Q: What is the target, and where is its site?

A: It is a conserved cytosolic protein from Lactobacillaceae, or possibly one domain of it. The site is a largely helical surface together with a loop near the N-terminus. Every structure and binding outcome here comes from computer prediction rather than measurement.

Q: The target's sequence is: MNNYSYPIFPDWSKEELMDMMALYNAVESAYEDANGVNAEKVVKLYNRFREINPAKMEQKQIDRDFQNISDYSIYKTFQAATKAKTKNIRM

The starting binder, a nanobody numbered sequentially along its chain, is: QVQLQESGGGLVQPGGSLRLSCAASGDFSSINYVGWYRQAPGHQRELVAVKYGPHVEAYTESVKGRFTISRDNARKMVYLQMNSLKPEDTAVYYCNAIRILGYSLSDGAEDYWGQGTQVTVSS

Backbone model:
């Protein structure tokens, strides 16, 4: 198991950094965990991500950087969560 | 209902290493974030390292590549491996644990702290 070096911005407060870390972990779980991840959790953390990073250009940059590192997509995970017919989603 | 106790601090020469330990008691399995903070005289307490789950870690820039946080759930331990120590790393180091009450910190959190352990880097 590898520790990923995900995008961290110095402008984030401690609380913002930690909420971003929770989102990154939730996206990882969607792809890696056999049980997936709670869809409501993904939606709430994604909404928080948009609050922390209100400019769409920044949101797209973070998703691209995250995907380059992890091969996982934050946005596609969010989309799956919004369409979920079950409590958990898997990617 | 989580108590934290640090150990492993001390006096070390520049370039040296120390491993800080944080022993948890109580309901450690419910803790979402584990972390280390430090406070030097005349400064505010600052984040050093924080970990969520098995892979997601963040470090303050001045320690990146030198310090490593780890968590052992079976032993209820949090560690900070500190390598290539510099005089600027001199501080009291505090173990921190956070249980979030929902999905994010904005949903509420319970914050737990140790008493601190002194690290002094001096020739």
């Amino acid at each position: 198991m590898n520790n990923y070096s995900y995008p961290i911005f110095p402008d984030w407060s401690k609380e913002e950094l930690m909420d971003m870390m929770a989102l990154y972990n939730a996206v990882e779980s969607a792809y890696e965990d056999a049980n997936g991840v709670n869809a409501e959790k993904v939606v709430k953390l994604y909404n928080r991500f948009r609050e922390i990073n209100p400019a769409k250009m920044e949101q797209k940059q973070i998703d691209r950087d995250f995907q380059n590192i992890s091969d996982y997509s934050i946005y596609k995970t969010f989309q799956a969560a919004t369409k979920a017919k079950t409590k958990n989603i898997r990617m | 209902q989580v108590q934290l106790q640090e150990s492993g601090g001390g006096l070390v020469q520049p370039g040296g290493s120390l491993r800080l330990s944080c022993a948890a008691s109580g309901d450690f399995s419910s803790i979402n974030y584990v972390g280390w903070y430090r406070q030097a005289p005349g400064h505010q307490r600052e984040l050093v390292a924080v970990k969520y789950g098995p892979h997601v870690e963040a470090y303050t820039e001045s320690v990146k590549g030198r310090f490593t946080i780890s968590r052992d759930n079976a032993r209820k331990m949090v560690y900070l491996q500190m390598n290539s120590l510099k005089p600027e790393d001199t501080a009291v180091y505090y173990c921190n644990a956070i249980r979030i009450l929902g999905y994010s910190l904005s949903d509420g959190a319970e914050d737990y702290w140790g008493q601190g352990t002194q690290v002094t880097v001096s020739s």

True or false: relative to this starting design, Y33R with P54A would favor binding.

A: False; the pair is predicted to disfavor binding strongly. Binder Y33, in CDR1, rests on the target's M18 and hydrogen-bonds to its backbone, while P54, in CDR2, only grazes target N25. The variant has no reliable modelled placement, so contacts cannot explain the loss.

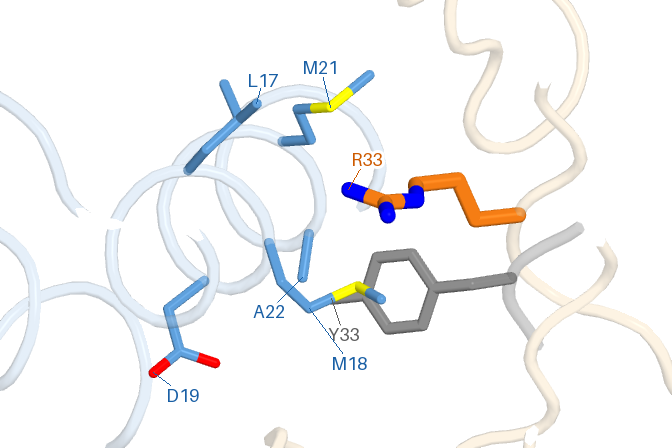
Y33R near target L17, M18, D19, M21 and A22, with the old side chain gray, the new one orange and target residues blue. Only one of the repeated predictions is pictured each time, with dashes for its possible hydrogen bonds; the text goes by what most predictions agree on, which may be fewer bonds.

Q: Does the variant with S104G and D107V, both in CDR3, gain or lose affinity?

A: It loses predicted affinity. Position 104 hardly reaches the target either way, but valine cannot keep D107's salt bridge to target K44. Binder L105 also loses its hold on target E15, M18 and D19, suggesting that the loop shifts.

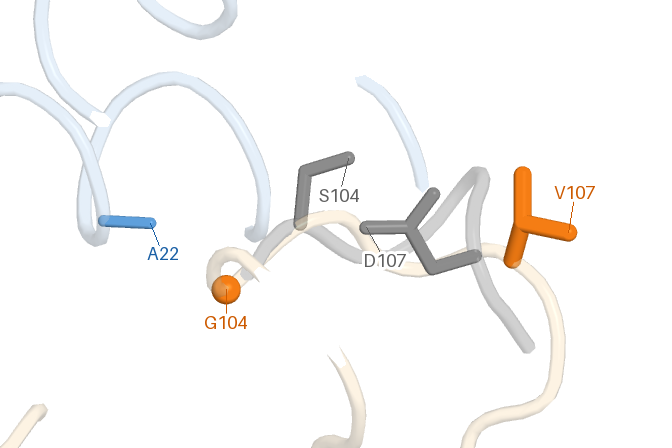
S104G and D107V with target A22, the old binder overlaid on the new pose.

Q: Would you expect Y33W with Y103F to help the binder engage the target?

A: No, they are predicted to hinder it. W33 still lies against target M18 but lacks the hydrogen bond. In CDR3, F103 keeps the tyrosine's contacts with target E40, K41 and K44 and adds N38. These small differences leave the cause uncertain.

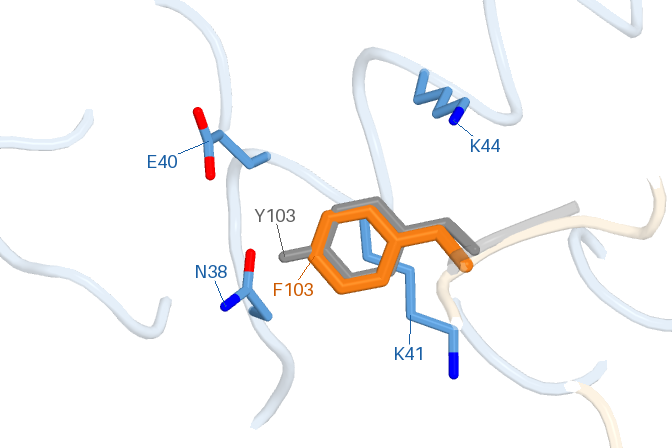
Y103F beside target N38, E40, K41 and K44.

Q: True or false: I98R with S106Y, both in CDR3, would favor binding.

A: False; predicted binding is far weaker. Arginine preserves I98's contact with target M18 but brings a positive charge close to target K14. That repulsion probably outweighs the new packing and hydrogen bond between Y106 and target R48.

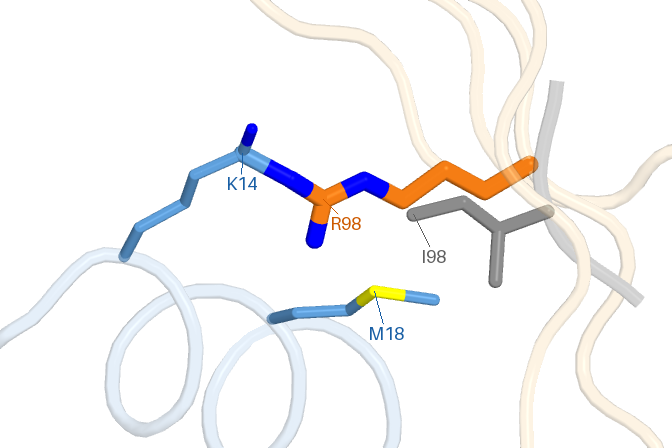
I98R beside target K14 and M18.

Q: Does the variant with V56P, I98L and Y103V gain or lose affinity?

A: Predicted affinity falls. In CDR2, V56 nestles among target Y6, M21, Y24 and N25; proline trades M21 for E28. L98 only brushes target M18, and V103 no longer reaches target E40. Thinner packing on both methionines is a plausible cause.

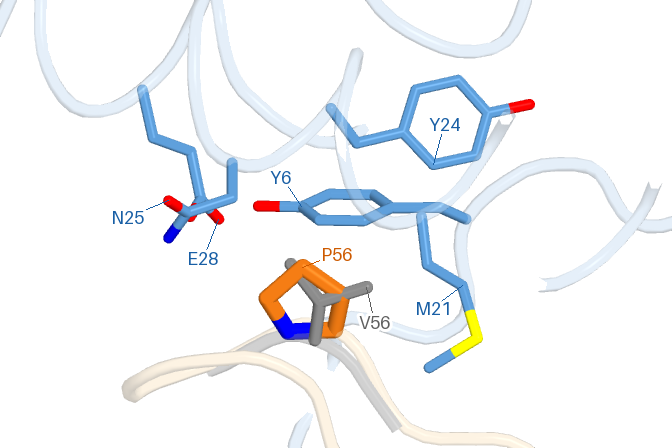
V56P among target Y6, M21, Y24, N25 and E28.

Q: Would you expect Y33R, Y103A and L105Y to help?

A: No, the prediction is poorer engagement. R33 reaches target M18 without the tyrosine's hydrogen bond, and A103 gives up target E40. In CDR3, Y105 matches leucine's contacts with target E15, M18 and D19, so its extra bulk adds no partner.

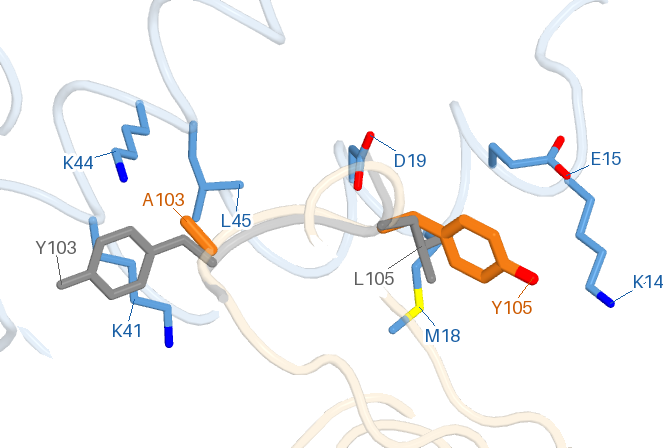
Y103A and L105Y with target K14, E15, M18, D19, K41, K44 and L45.

Q: True or false: Y33F, H55S and L105A would favor binding.

A: True, as predicted, and this variant becomes the running best. F33 gives up the hydrogen bond but covers target L17 as well as M18, a nonpolar patch suited to a plain ring. In CDR2, S55 replaces histidine's packing on target N2, Y4 and E28 with a hydrogen bond to E28. A105 retains leucine's contacts, including the backbone bond to target D19.

Binder E57 and Y59 also gain backbone hydrogen bonds to target Y6 and S5, respectively, fastening CDR2 to the N-terminal loop. No single mutation can be given the credit.

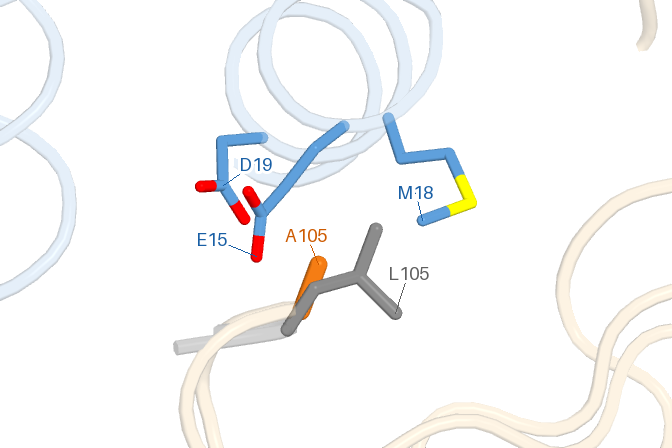
L105A beside target E15, M18 and D19.

Q: Compared with the new running best, does the variant with A58L and D111L gain or lose affinity?

A: It loses a great deal of predicted affinity. In CDR2, A58 sits against target I8 and M21. Leucine also reaches target Y4 and L17, but the neighboring backbone bonds to S5 and Y6 disappear. In CDR3, L111 forfeits aspartate's salt bridge to target K14. Additional nonpolar contact apparently cannot repay those losses.

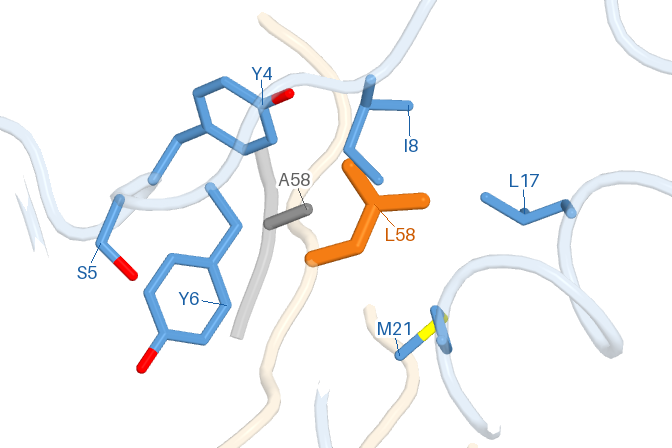
A58L among target Y4, S5, Y6, I8, L17 and M21.

Q: Would you expect A105L with D111G to help?

A: No, they should hinder engagement, according to the prediction. The restored leucine adds packing on target D19, but glycine removes the bridge to target K14, and CDR2 again loses both backbone bonds to the target's loop.

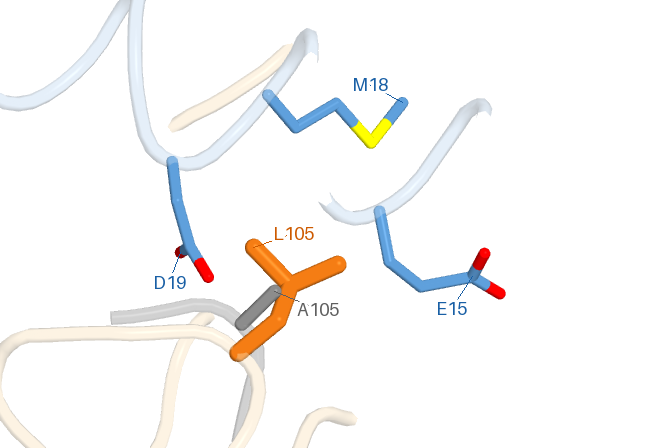
A105L beside target E15, M18 and D19.

Q: True or false: N96Y, Y103Q and D111E would favor binding.

A: False; they are predicted to disfavor it. E111 preserves the bridge to target K14, but Y96, in CDR3, merely leans on that lysine where asparagine hydrogen-bonds to it. Q103 retains only target K41, losing E40, K44 and a hydrogen bond to N38. Keeping the charge at 111 appears insufficient to offset this.

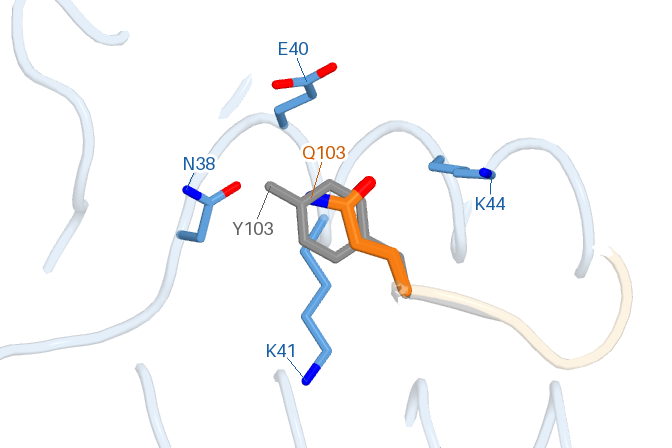
Y103Q near target N38, E40, K41 and K44.

Q: Does the variant with V50D, G53E and Y59I, all in CDR2, gain or lose affinity?

A: Predicted affinity drops sharply. V50 packs against target M21, whereas aspartate scarcely meets L17 or M21, nonpolar residues that offer its charge no partner. I59 loses the tyrosine's contacts with target N3 and S5, and E57's bond to target Y6 goes too. E53's new backbone bond to target N25 seems little compensation.

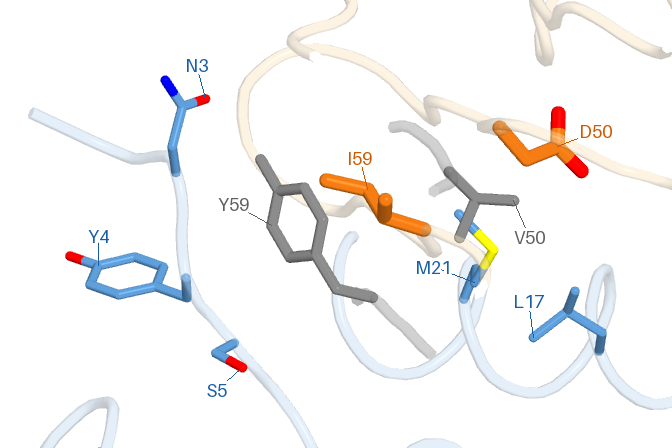
Y59I and V50D with target N3, Y4, S5, L17 and M21.

Q: Would you expect F33Y, V56L and I98V to help?

A: No, modelled engagement weakens. Y33 keeps target M18 but loses L17, V98 stays on M18, and the longer L56 adds target E28. CDR2 seems to shift, gaining backbone bonds to target Y4 while Y59 leaves target S5 and V50 leaves target M21.

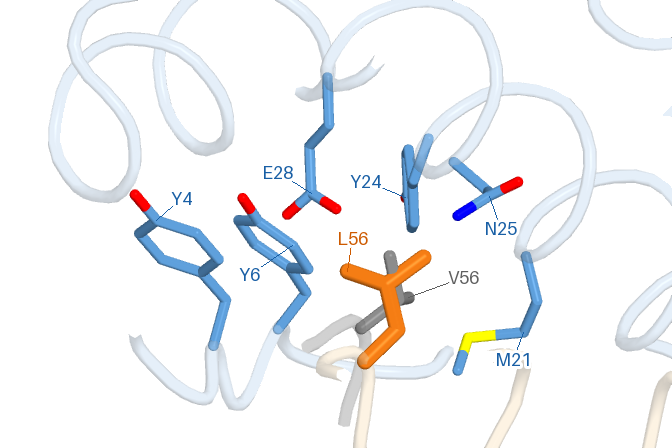
V56L among target Y4, Y6, M21, Y24, N25 and E28.

Q: True or false: F33L, V50E and I98L would favor binding.

A: False; they are predicted to disfavor it greatly. L33 and L98 both touch target M18, but position 33 loses target L17. E50 presses a carboxylate against target L17 and M21. As with aspartate, stripping water from an unpaired charge is a likely cost, though neither acid appears as a lone mutation.

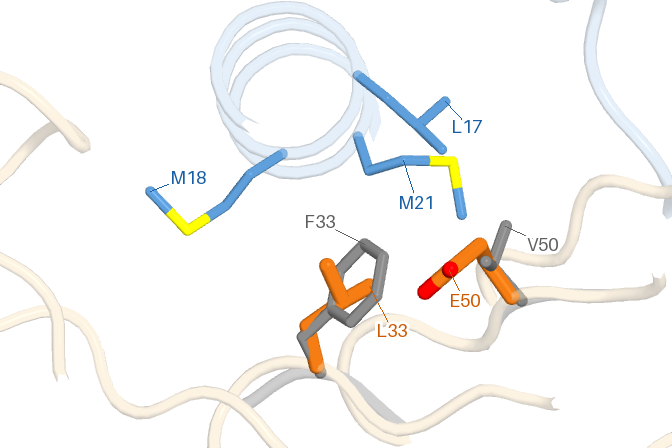
F33L and V50E with target L17, M18 and M21.

Q: Does the variant with S55Y and A105G gain or lose affinity?

A: Neither; predicted affinity is roughly conserved. Y55 gives up serine's hydrogen bond to target E28, but spreads over E28, S29, E32 and D33 and hydrogen-bonds to Y6, N25 and D33. G105 keeps the backbone bond to target D19 while losing the packing on E15 and M18. Gains and losses may cancel.

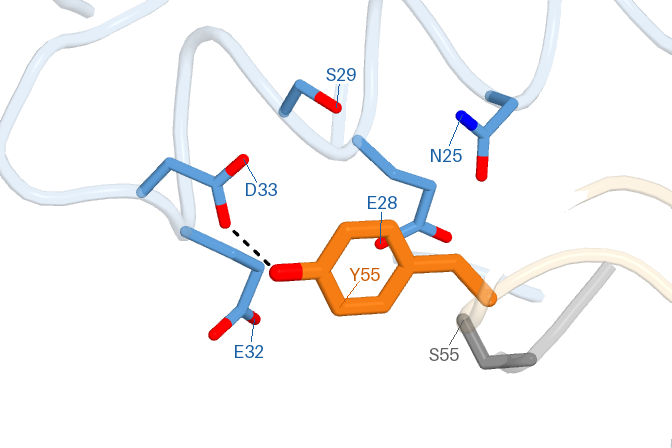
S55Y beside target N25, E28, S29, E32 and D33.

Q: Would you expect F33Y with A105I to help?

A: No, the pair is predicted to hinder engagement. I105 adds packing on target D19, but Y33 again misses target L17. Binder Y59 loses its backbone bond to target S5, and framework residue K64 loses touch with that serine. These losses may outweigh the larger side chain's gain.

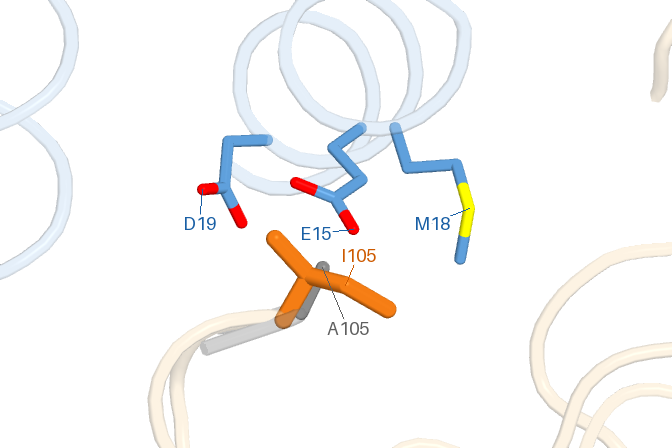
A105I beside target E15, M18 and D19.

Q: True or false: A58H with Y103N would favor binding.

A: False; predicted binding is essentially unaffected. H58 keeps alanine's contacts with target I8 and M21, though the backbone bonds to S5 and Y6 vanish. N103 holds target K41 and K44 but loses N38 and E40. New contacts from binder S104 to target K44, and from S106 to target R48, may compensate.

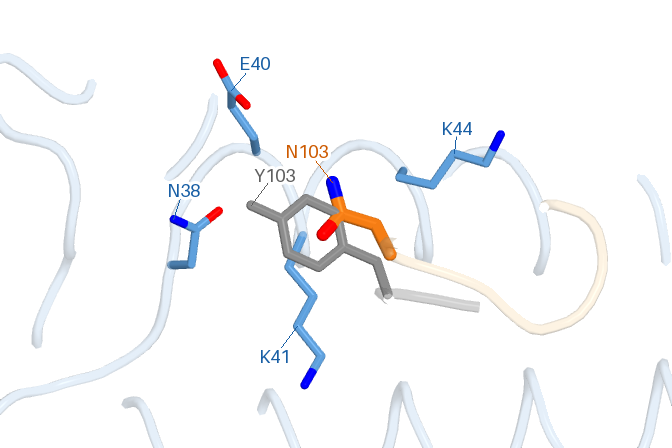
Y103N near target N38, E40, K41 and K44.

Q: Does the variant with E57T and S104T gain or lose affinity?

A: It gains predicted affinity and becomes the running best. T57 keeps the backbone pairing with target Y6, and its short, hydroxyl-bearing side chain adds a hydrogen bond to the backbone of target Y4. T104 rests on target R48, where serine only skims D19, K44 and L45. Either mutation could be responsible, and the gain comes despite losing binder D107's bridge to target K44.

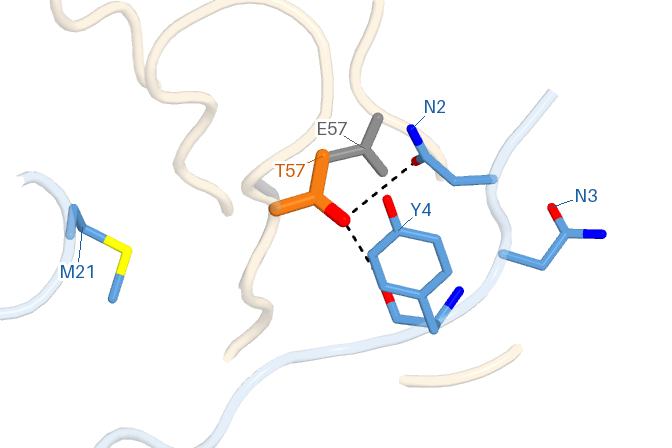
E57T near target N2, N3, Y4 and M21.

Q: Which design is best overall?

A: The one carrying Y33F, H55S, E57T, S104T and L105A. It is predicted to bind far better than the start, with a confidently modelled interface.

Its sequence is: QVQLQESGGGLVQPGGSLRLSCAASGDFSSINFVGWYRQAPGHQRELVAVKYGPSVTAYTESVKGRFTISRDNARKMVYLQMNSLKPEDTAVYYCNAIRILGYTASDGAEDYWGQGTQVTVSS

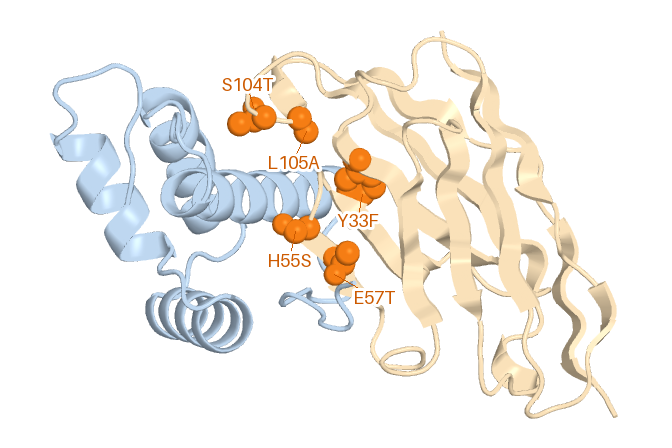
The final complex, target pale blue and binder pale orange, with side chains that differ from the start as orange spheres.

Q: What does this target want from a binder?

A: With the caveat that every variant combines mutations, the predictions favor nonpolar cover for target L17, M18 and M21: phenylalanine at binder position 33, valine at 50 and 56, and isoleucine at 98, supported by L47, Y52, A58 and I100.

Along the target's N-terminal loop, they favor backbone hydrogen bonding, with threonine at binder position 57 and tyrosine at 59. Serine at 55 supplies a bond to target E28, though tyrosine appears tolerated.

Target K14 is best met by binder N96 and D111, a hydrogen-bond partner and a negative charge. Elsewhere in CDR3, Y103 lies across target E40, K41 and K44, T104 reaches R48, and alanine suffices at 105, where the bond to target D19 comes from the backbone.

The predictions argue against acids at binder position 50, a positive charge at 98 and removing the charge at 111. They also caution against adding bulk simply to touch more of the target, especially when existing hydrogen bonds are lost along the way.